How does a small helical protein grip a surface where oily and charged side chains sit side by side? That is the problem posed by this site on a PAS sensor protein from Natrinema, where one helix presents leucine and valine among histidine, glutamate and arginines, with a loop and a second helix nearby.

The target sequence: MSPGIYVLCIDDDPHYRELTATVLERRDDDLVVTTAETGREGLAIVDGEPDPDPDRGIDCVVSDYDMPGMDGLELFGAIRSRDLDVPFILFTGAGSAEIADEAISAGVTDYVRKGMGTDQYAELAARIETAVESDREDKR

The starting minibinder, 71 residues long: SPDEMAVETYRRIIASLRPMLANVERLKAALGGIESPELNAELEILRDILALYKRKYAAAQVRAAESRLRQ

Folding the sequences together gives this model.
């Protein structure tokens, strides 16, 4: 029995992808992290392809913005166009006021900047917990 | 090769962890001997993760070298 929060972390940079998953799981016993290298791979996982498993459904998506092929906001749009309302957090170092404004206007659940310290991961974990708790309350 | 890609990935992870560790150490030093349980916990987490990736890096280097000898 695994009552945790299933998080999908999407980043094309293998260093950031692995470090984020390791730090999140080490800091927060409730988080179970799955990773994807591309927006398309991430979309397939959220959609439950090829095998939907209700015990392994994704509770929150954490995505970088700057990814080849399908960027983080295109991924968000694709998820919402399929009527999937899973919490979606942008976690990116590619920061400008324009990207943050675009993310807010598009309706992403939250936006967290990558930084130099571990404060970013404590913040990210807290934002994941909050987003999932709020989502579960709304769906009751 | 997969092993050489792993070496590079772990090297970059280690390189990212070092300034994070240095920053926590600097913040602790700024407290002038006053203990902070929060900073102590942070330091322990970072040291454990760094040690993990140093081991992964060393193992990946051995695997990469062995692959080169077989070719």

Every structure and binding outcome here is computed, not measured. Each variant is made from, and compared with, the best design so far, called the parent sequence. Substitutions are always in the binder.

Problem: Does changing Tyr10 to Arg and Ile49 to Phe weaken predicted binding?

Solution: Yes, severely. In the parent, Tyr10 on the first helix only grazes target Glu18, while Ile49 on the second rests against target Thr22 and Val23. The variant cannot be placed reliably on the target. A rigid ring may be too bulky at position 49, though the new arginine could share the blame.

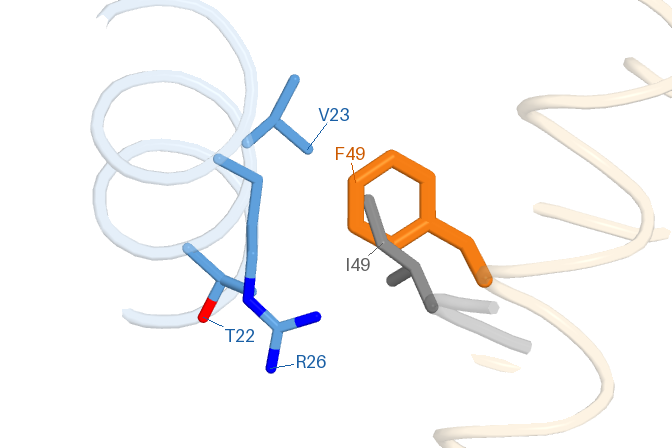
Ile49 to Phe beside target Thr22, Val23 and Arg26, with the old side chain gray, the new one orange and target residues blue. Dashes in these pictures mark polar contacts in a single prediction; the description keeps to bonds found in a majority of the models.

Problem: Is complex formation favoured or disfavoured by Met20 to Ile together with Ile49 to His?

Solution: Strongly disfavoured, the prediction says. Met20 lies against target Gly117 and Thr118, and Ile49 covers target Thr22 and Val23. With a branched chain replacing the first and a polar ring the second, no dependable arrangement emerges. Either could spoil a nonpolar fit.

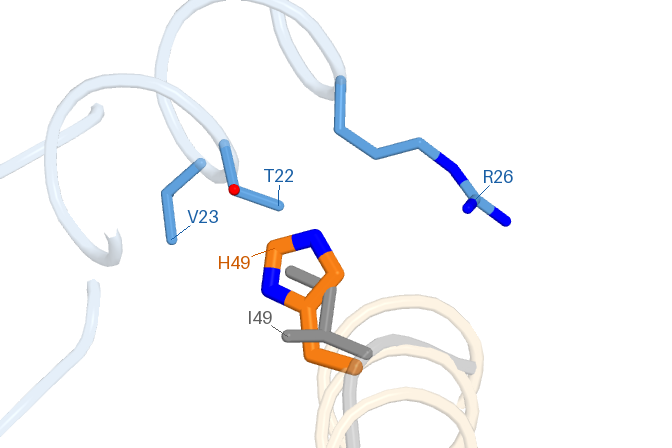
Ile49 to His, overlaid on the parent's pose, near target Thr22, Val23 and Arg26.

Problem: Would the Tyr53 to Gln variant outcompete the parent sequence for the target?

Solution: No, it is predicted to lose. Tyr53 lies against target Glu18 and Thr22 and hydrogen bonds to both. Glutamine can also make hydrogen bonds, yet the variant's placement is uncertain, which suggests that the ring's broad surface matters.

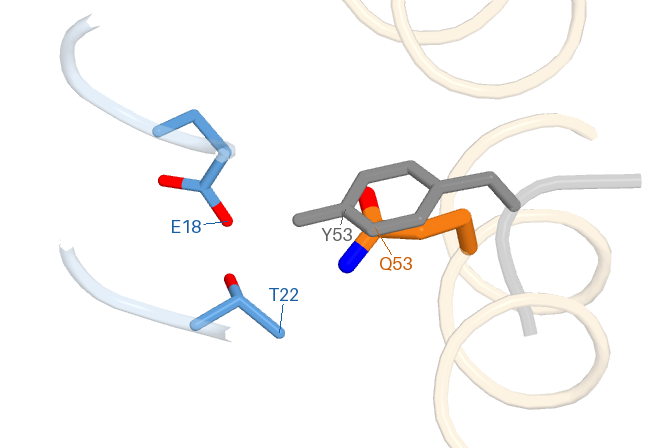
Tyr53 to Gln beside target Glu18 and Thr22.

Problem: Do Leu31 to Asn and Tyr53 to Phe weaken modelled binding?

Solution: No, they are predicted to strengthen it, and both enter the parent sequence. Phe53 gives up the hydrogen bonds but still presses on target Glu18 and Thr22, and binder Lys56 gains a salt bridge to that glutamate. The hydroxyl looks dispensable. Position 31 has no lasting target contact before or after, although its contribution cannot be separated out.

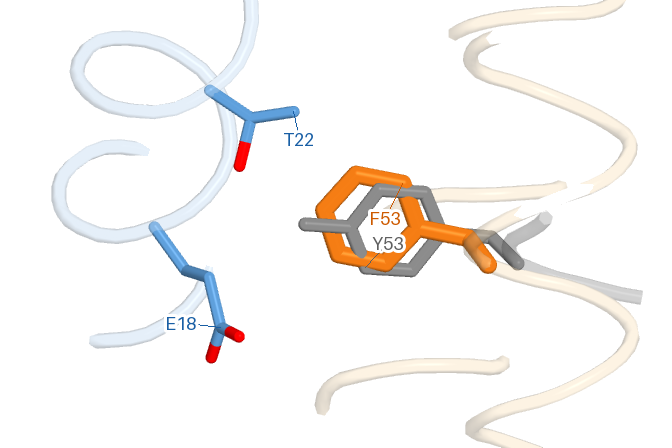
Tyr53 to Phe beside target Glu18 and Thr22.

Problem: Is the complex favoured or disfavoured by Ile13 to Gln with Glu42 to Gly?

Solution: Heavily disfavoured in the model. Ile13 nestles among target His15, Glu18 and Leu19, while Glu42 forms a salt bridge with target Arg27 and a hydrogen bond with target Thr118. The variant has no trustworthy pose, perhaps because it makes one contact polar and removes the other side chain altogether.

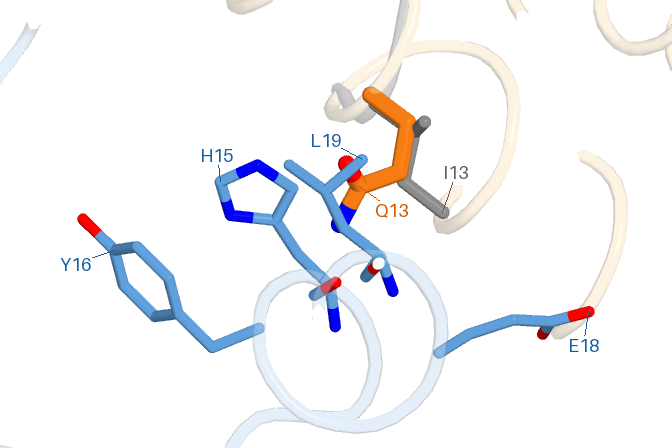
Ile13 to Gln, overlaid on the parent's pose, among target His15, Tyr16, Glu18 and Leu19.

Problem: Would Leu17 to Gly let the binder outcompete its parent?

Solution: No, the variant is expected to lose. Leu17 touches target Leu19, which glycine has no side chain to reach, and the salt bridge from binder Lys56 to target Glu18 also disappears. Lost hydrophobic contact is a likely cause, and glycine may loosen the helix too.

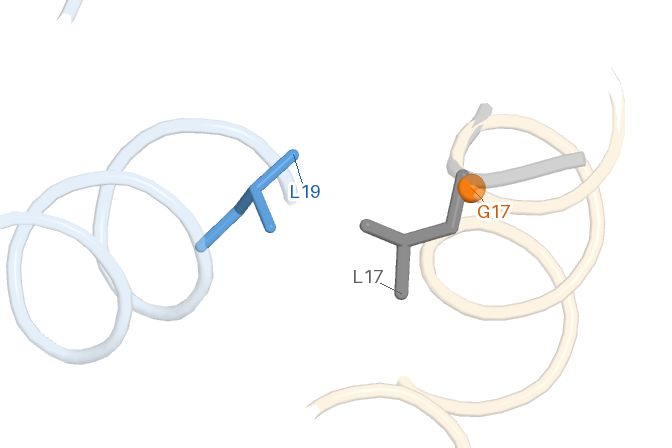
Leu17 to Gly opposite target Leu19.

Problem: Does pairing Thr9 to Glu with Phe53 to Asn weaken computed binding?

Solution: Yes, by a wide margin. Thr9 sits against target Pro14, and Phe53 against target Glu18 and Thr22, but the variant finds no convincing placement. Losing the ring echoes the glutamine result at position 53, and a new negative charge near the target's acidic residues may add to the cost.

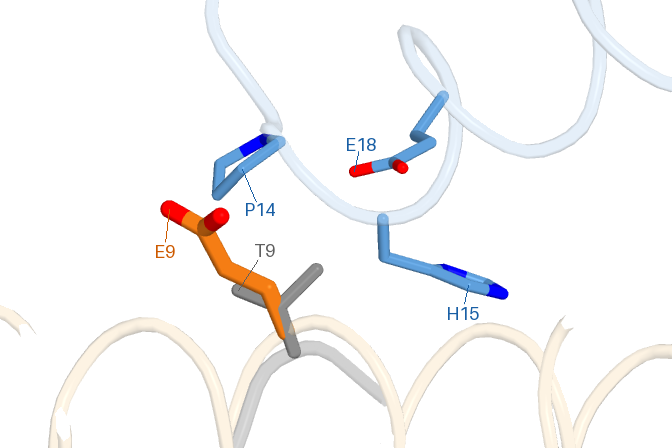
Thr9 to Glu, overlaid on the parent's pose, near target Pro14, His15 and Glu18.

Problem: Is complex formation favoured or disfavoured by Met20 to His?

Solution: Disfavoured, by prediction. Position 20 shifts its contact from target Thr118 to Gly117. Binder Phe53 picks up target Leu19, but binder Ile13, Leu17 and Ile49 lose touch with target Glu18, Leu19 and Thr22, respectively. Exchanging a pliable nonpolar chain for a polar ring seems to unsettle both helices.

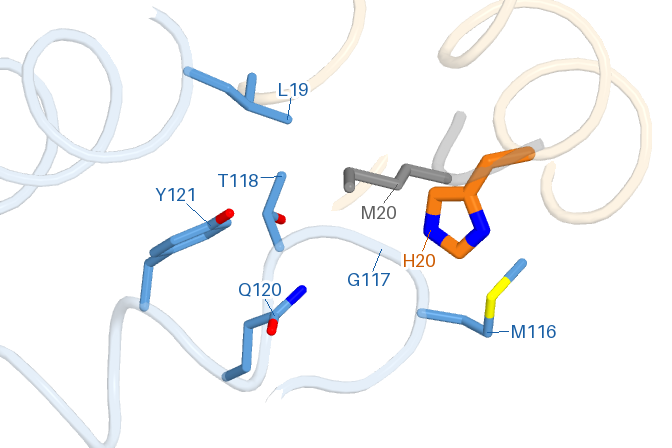
Met20 to His near target Leu19, Gly117, Thr118 and Tyr121.

Problem: Would a variant with Met20 to Val and Lys56 to Glu outcompete the parent?

Solution: No, it is predicted to lose badly, and its pose is unresolved. Valine may be too short to reach target Thr118 as methionine does. Meanwhile, the lysine that pairs with target Glu18 becomes a like charge, which could turn attraction into repulsion.

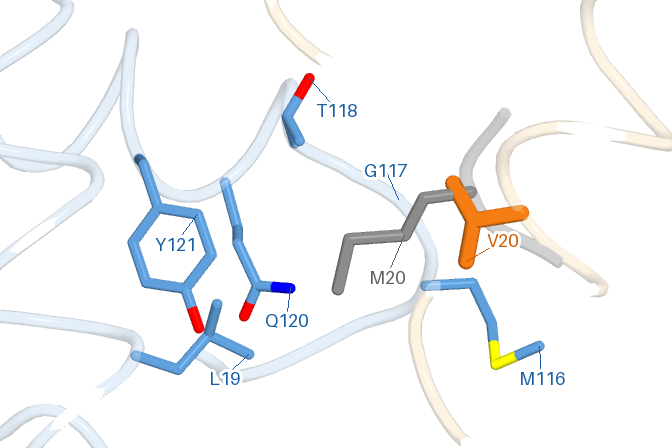
Met20 to Val near target Leu19, Gly117, Thr118 and Tyr121.

Problem: Do Arg12 to Asn and Phe53 to His weaken predicted binding?

Solution: Yes, they do. Asn12 stays against target His15 but lacks arginine's salt bridge to target Asp13. His53 still touches target Thr22 and trades packing against target Glu18 for a hydrogen bond. A new salt bridge from binder Asp48 to target Arg26 does not make up the difference. The result fits a preference for a hydrophobic ring at position 53, without isolating it.

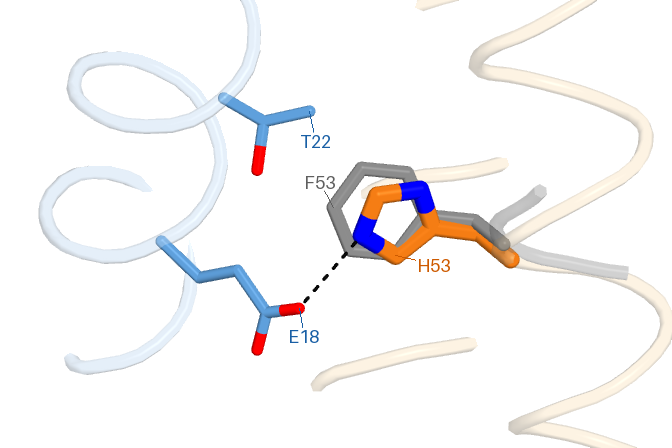
Phe53 to His beside target Glu18 and Thr22.

Problem: Do Ile13 to Tyr and Ile49 to Ala favour or disfavour the complex?

Solution: They sharply disfavour the modelled complex. Ile13 fits against target His15, Glu18 and Leu19, and Ile49 against target Thr22, Val23 and Arg26. With no reliable structure for the variant, one can only infer that tyrosine crowds the first spot, alanine underfills the second, or both.

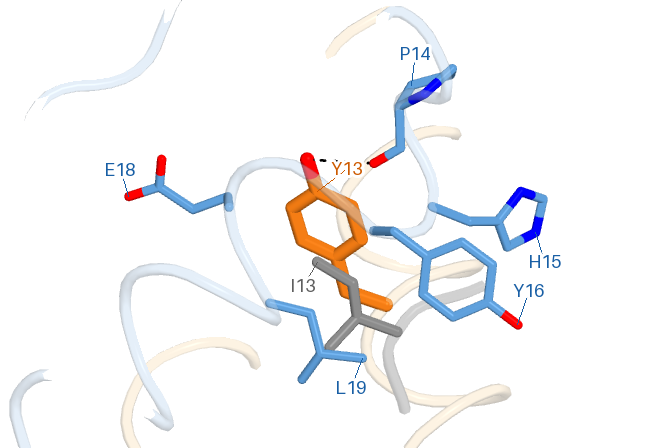
Ile13 to Tyr among target Pro14, His15, Tyr16, Glu18 and Leu19.

Problem: Would Glu42 to Pro with Leu46 to Glu beat the parent sequence to the target?

Solution: No, it is expected to fall far behind. Both original residues touch target Thr118, and Glu42 also pairs with target Arg27. The variant settles into no clear position. Proline could distort the second helix, and glutamate at position 46 may bring an unwelcome charge near target Asp119.

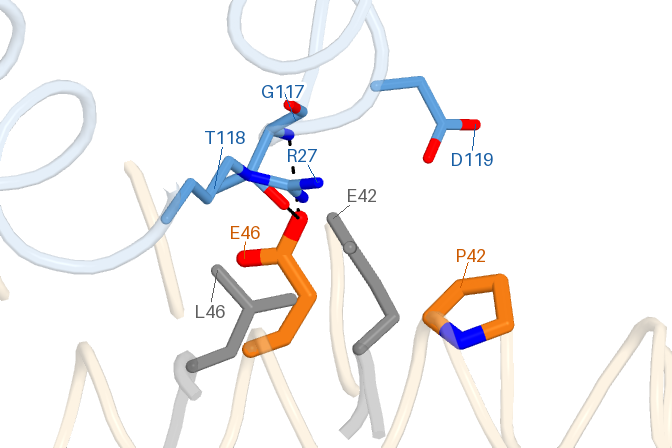
Leu46 to Glu and Glu42 to Pro near target Arg27, Gly117, Thr118 and Asp119.

Problem: Do Thr9 to Ser and Val24 to Ile weaken modelled binding?

Solution: Yes, greatly. Position 9 moves from target Pro14 to His15, while position 24 makes no consistent contact either way. Target His15 gains a hydrogen bond with binder Tyr10 but loses its contacts with binder Arg12 and Ser16, and binder Ile13 swaps target Glu18 for Tyr16. The first helix appears to reseat, though the contacts do not explain why such small substitutions cost so much.

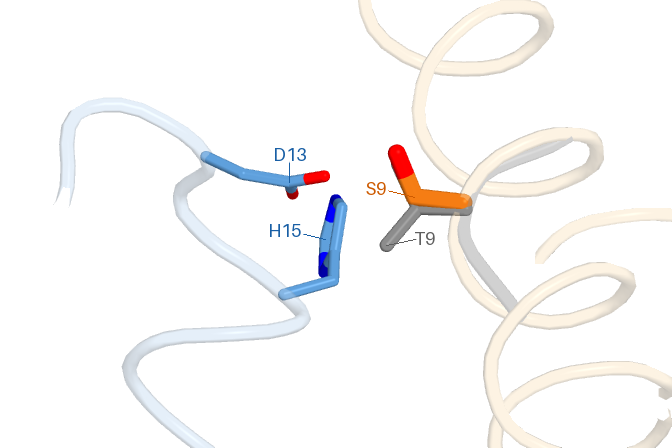
Thr9 to Ser near target Asp13 and His15, with the parent overlaid on the variant's pose.

Problem: Is complex formation favoured or disfavoured by Arg12 to Lys and Glu42 to Asp?

Solution: Neither; predicted formation is about the same, and the parent stays. Lys12 keeps contact with target His15 without bridging to target Asp13. Asp42 lets go of target Thr118 but keeps the salt bridge to target Arg27. The lost contacts therefore look expendable, at least when both charges are preserved.

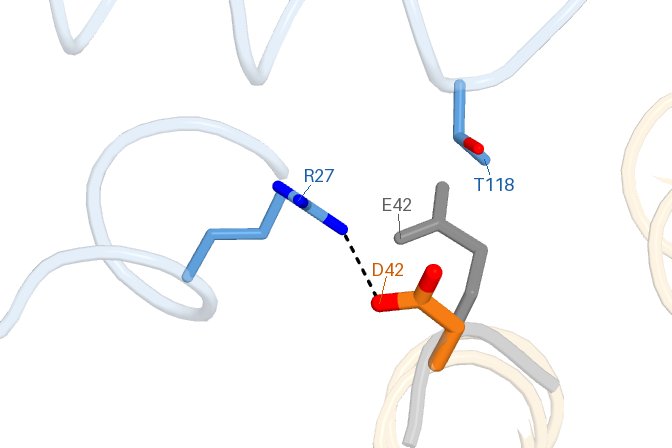
Glu42 to Asp beside target Arg27 and Thr118.

Problem: Would the Ile45 to Met variant outcompete the parent?

Solution: Yes, the prediction suggests it would, and it becomes the parent sequence. Ile45 touches only target Arg27, whereas Met45 spans target Arg26 and Arg27. Binder Met20 also gains contact with target Tyr121. Arginine has a hydrocarbon stalk beneath its charge, and a long, flexible methionine plausibly suits that surface.

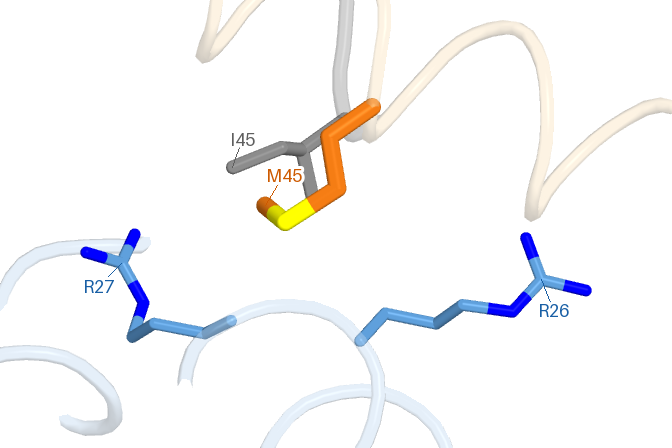
Ile45 to Met beside target Arg26 and Arg27.

Problem: Does combining Thr9 to Met with Met20 to Trp weaken computed binding?

Solution: Yes, it does. Both larger residues keep their earlier partners, with Met9 adding target His15 and Trp20 adding target Leu19. Binder Ile13, however, loses its hold on that leucine. Extra bulk may displace a better fit, though either substitution could be responsible.

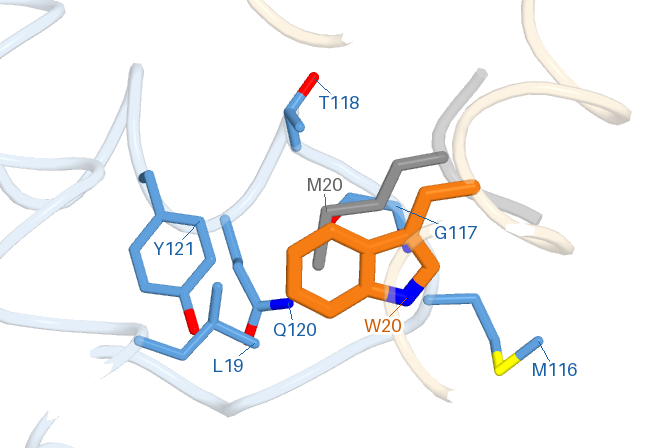
Met20 to Trp near target Leu19, Gly117, Thr118 and Tyr121.

Problem: Is the complex favoured or disfavoured by Pro19 to Gln and Asn23 to Gln?

Solution: Favoured in the prediction, so both are carried forward. Neither original residue holds a regular contact in the parent. Now Gln19 brushes target Met116, and Gln23 hydrogen bonds to the backbone of target Thr118. Binder Met20 gains target Leu19, while binder Leu46 leaves target Thr118. The longer amide at position 23 may supply reach, and removing proline may steady the helix.

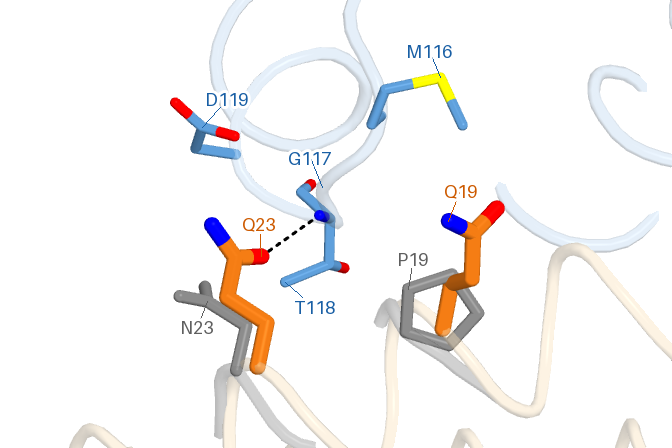
Asn23 to Gln and Pro19 to Gln near target Met116, Gly117, Thr118 and Asp119.

Problem: Would a variant with Arg12 to His and Ile13 to Thr outcompete the parent?

Solution: No, it is predicted to lose. His12 still touches target His15 but drops the hydrogen bond to it and the salt bridge to target Asp13. Thr13 adds a hydrogen bond to target His15 but leaves target Glu18, and binder Met20 slips off target Leu19. The new polar contact apparently does not repay these losses.

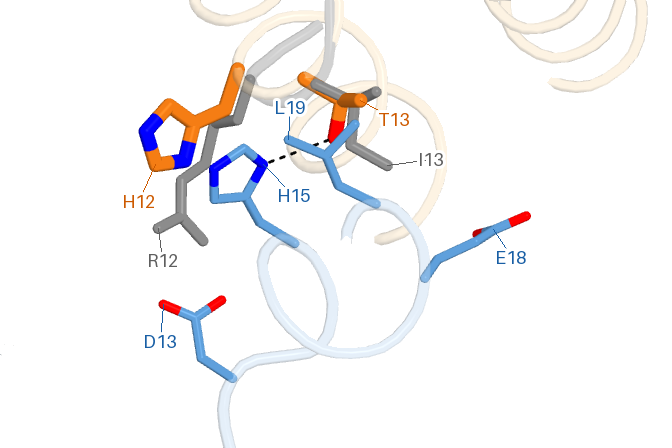
Ile13 to Thr and Arg12 to His near target Asp13, His15, Glu18 and Leu19.

The best design overall carries Pro19 to Gln, Asn23 to Gln, Leu31 to Asn, Ile45 to Met and Tyr53 to Phe. It is predicted to bind far better than the start, with a confidently modelled interface.

Its sequence: SPDEMAVETYRRIIASLRQMLAQVERLKAANGGIESPELNAELEMLRDILALFKRKYAAAQVRAAESRLRQ

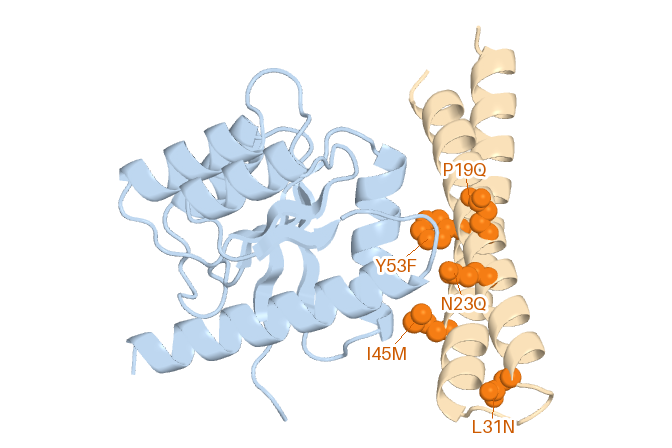
The final complex, with the target pale blue, the binder pale orange and side chains that differ from the start as orange spheres.

The predictions favour a binder that lays closely fitted hydrophobic side chains along the target's helix. Binder Ile13 and Leu17 meet target Leu19, binder Ile49 covers target Thr22 and Val23, and a nonpolar ring at position 53 rests on target Glu18 and Thr22. Flexible methionines suit position 20, between target Leu19 and the Gly117 to Tyr121 stretch, and position 45, against target Arg26 and Arg27.

Around that core, they favour an acid at binder position 42 for target Arg27, lysine at 56 for target Glu18, and arginine or lysine at 12 beside target His15. Binder Thr9 and Ser16 look worth keeping against target Pro14 and His15, as does the glutamine pair at 19 and 23, the latter reaching the target's backbone. Although many substitutions are tested only in pairs, the predictions argue against making the core polar, shrinking it or adding bulky rings, reversing a paired charge, and putting glycine or proline at helical contact positions.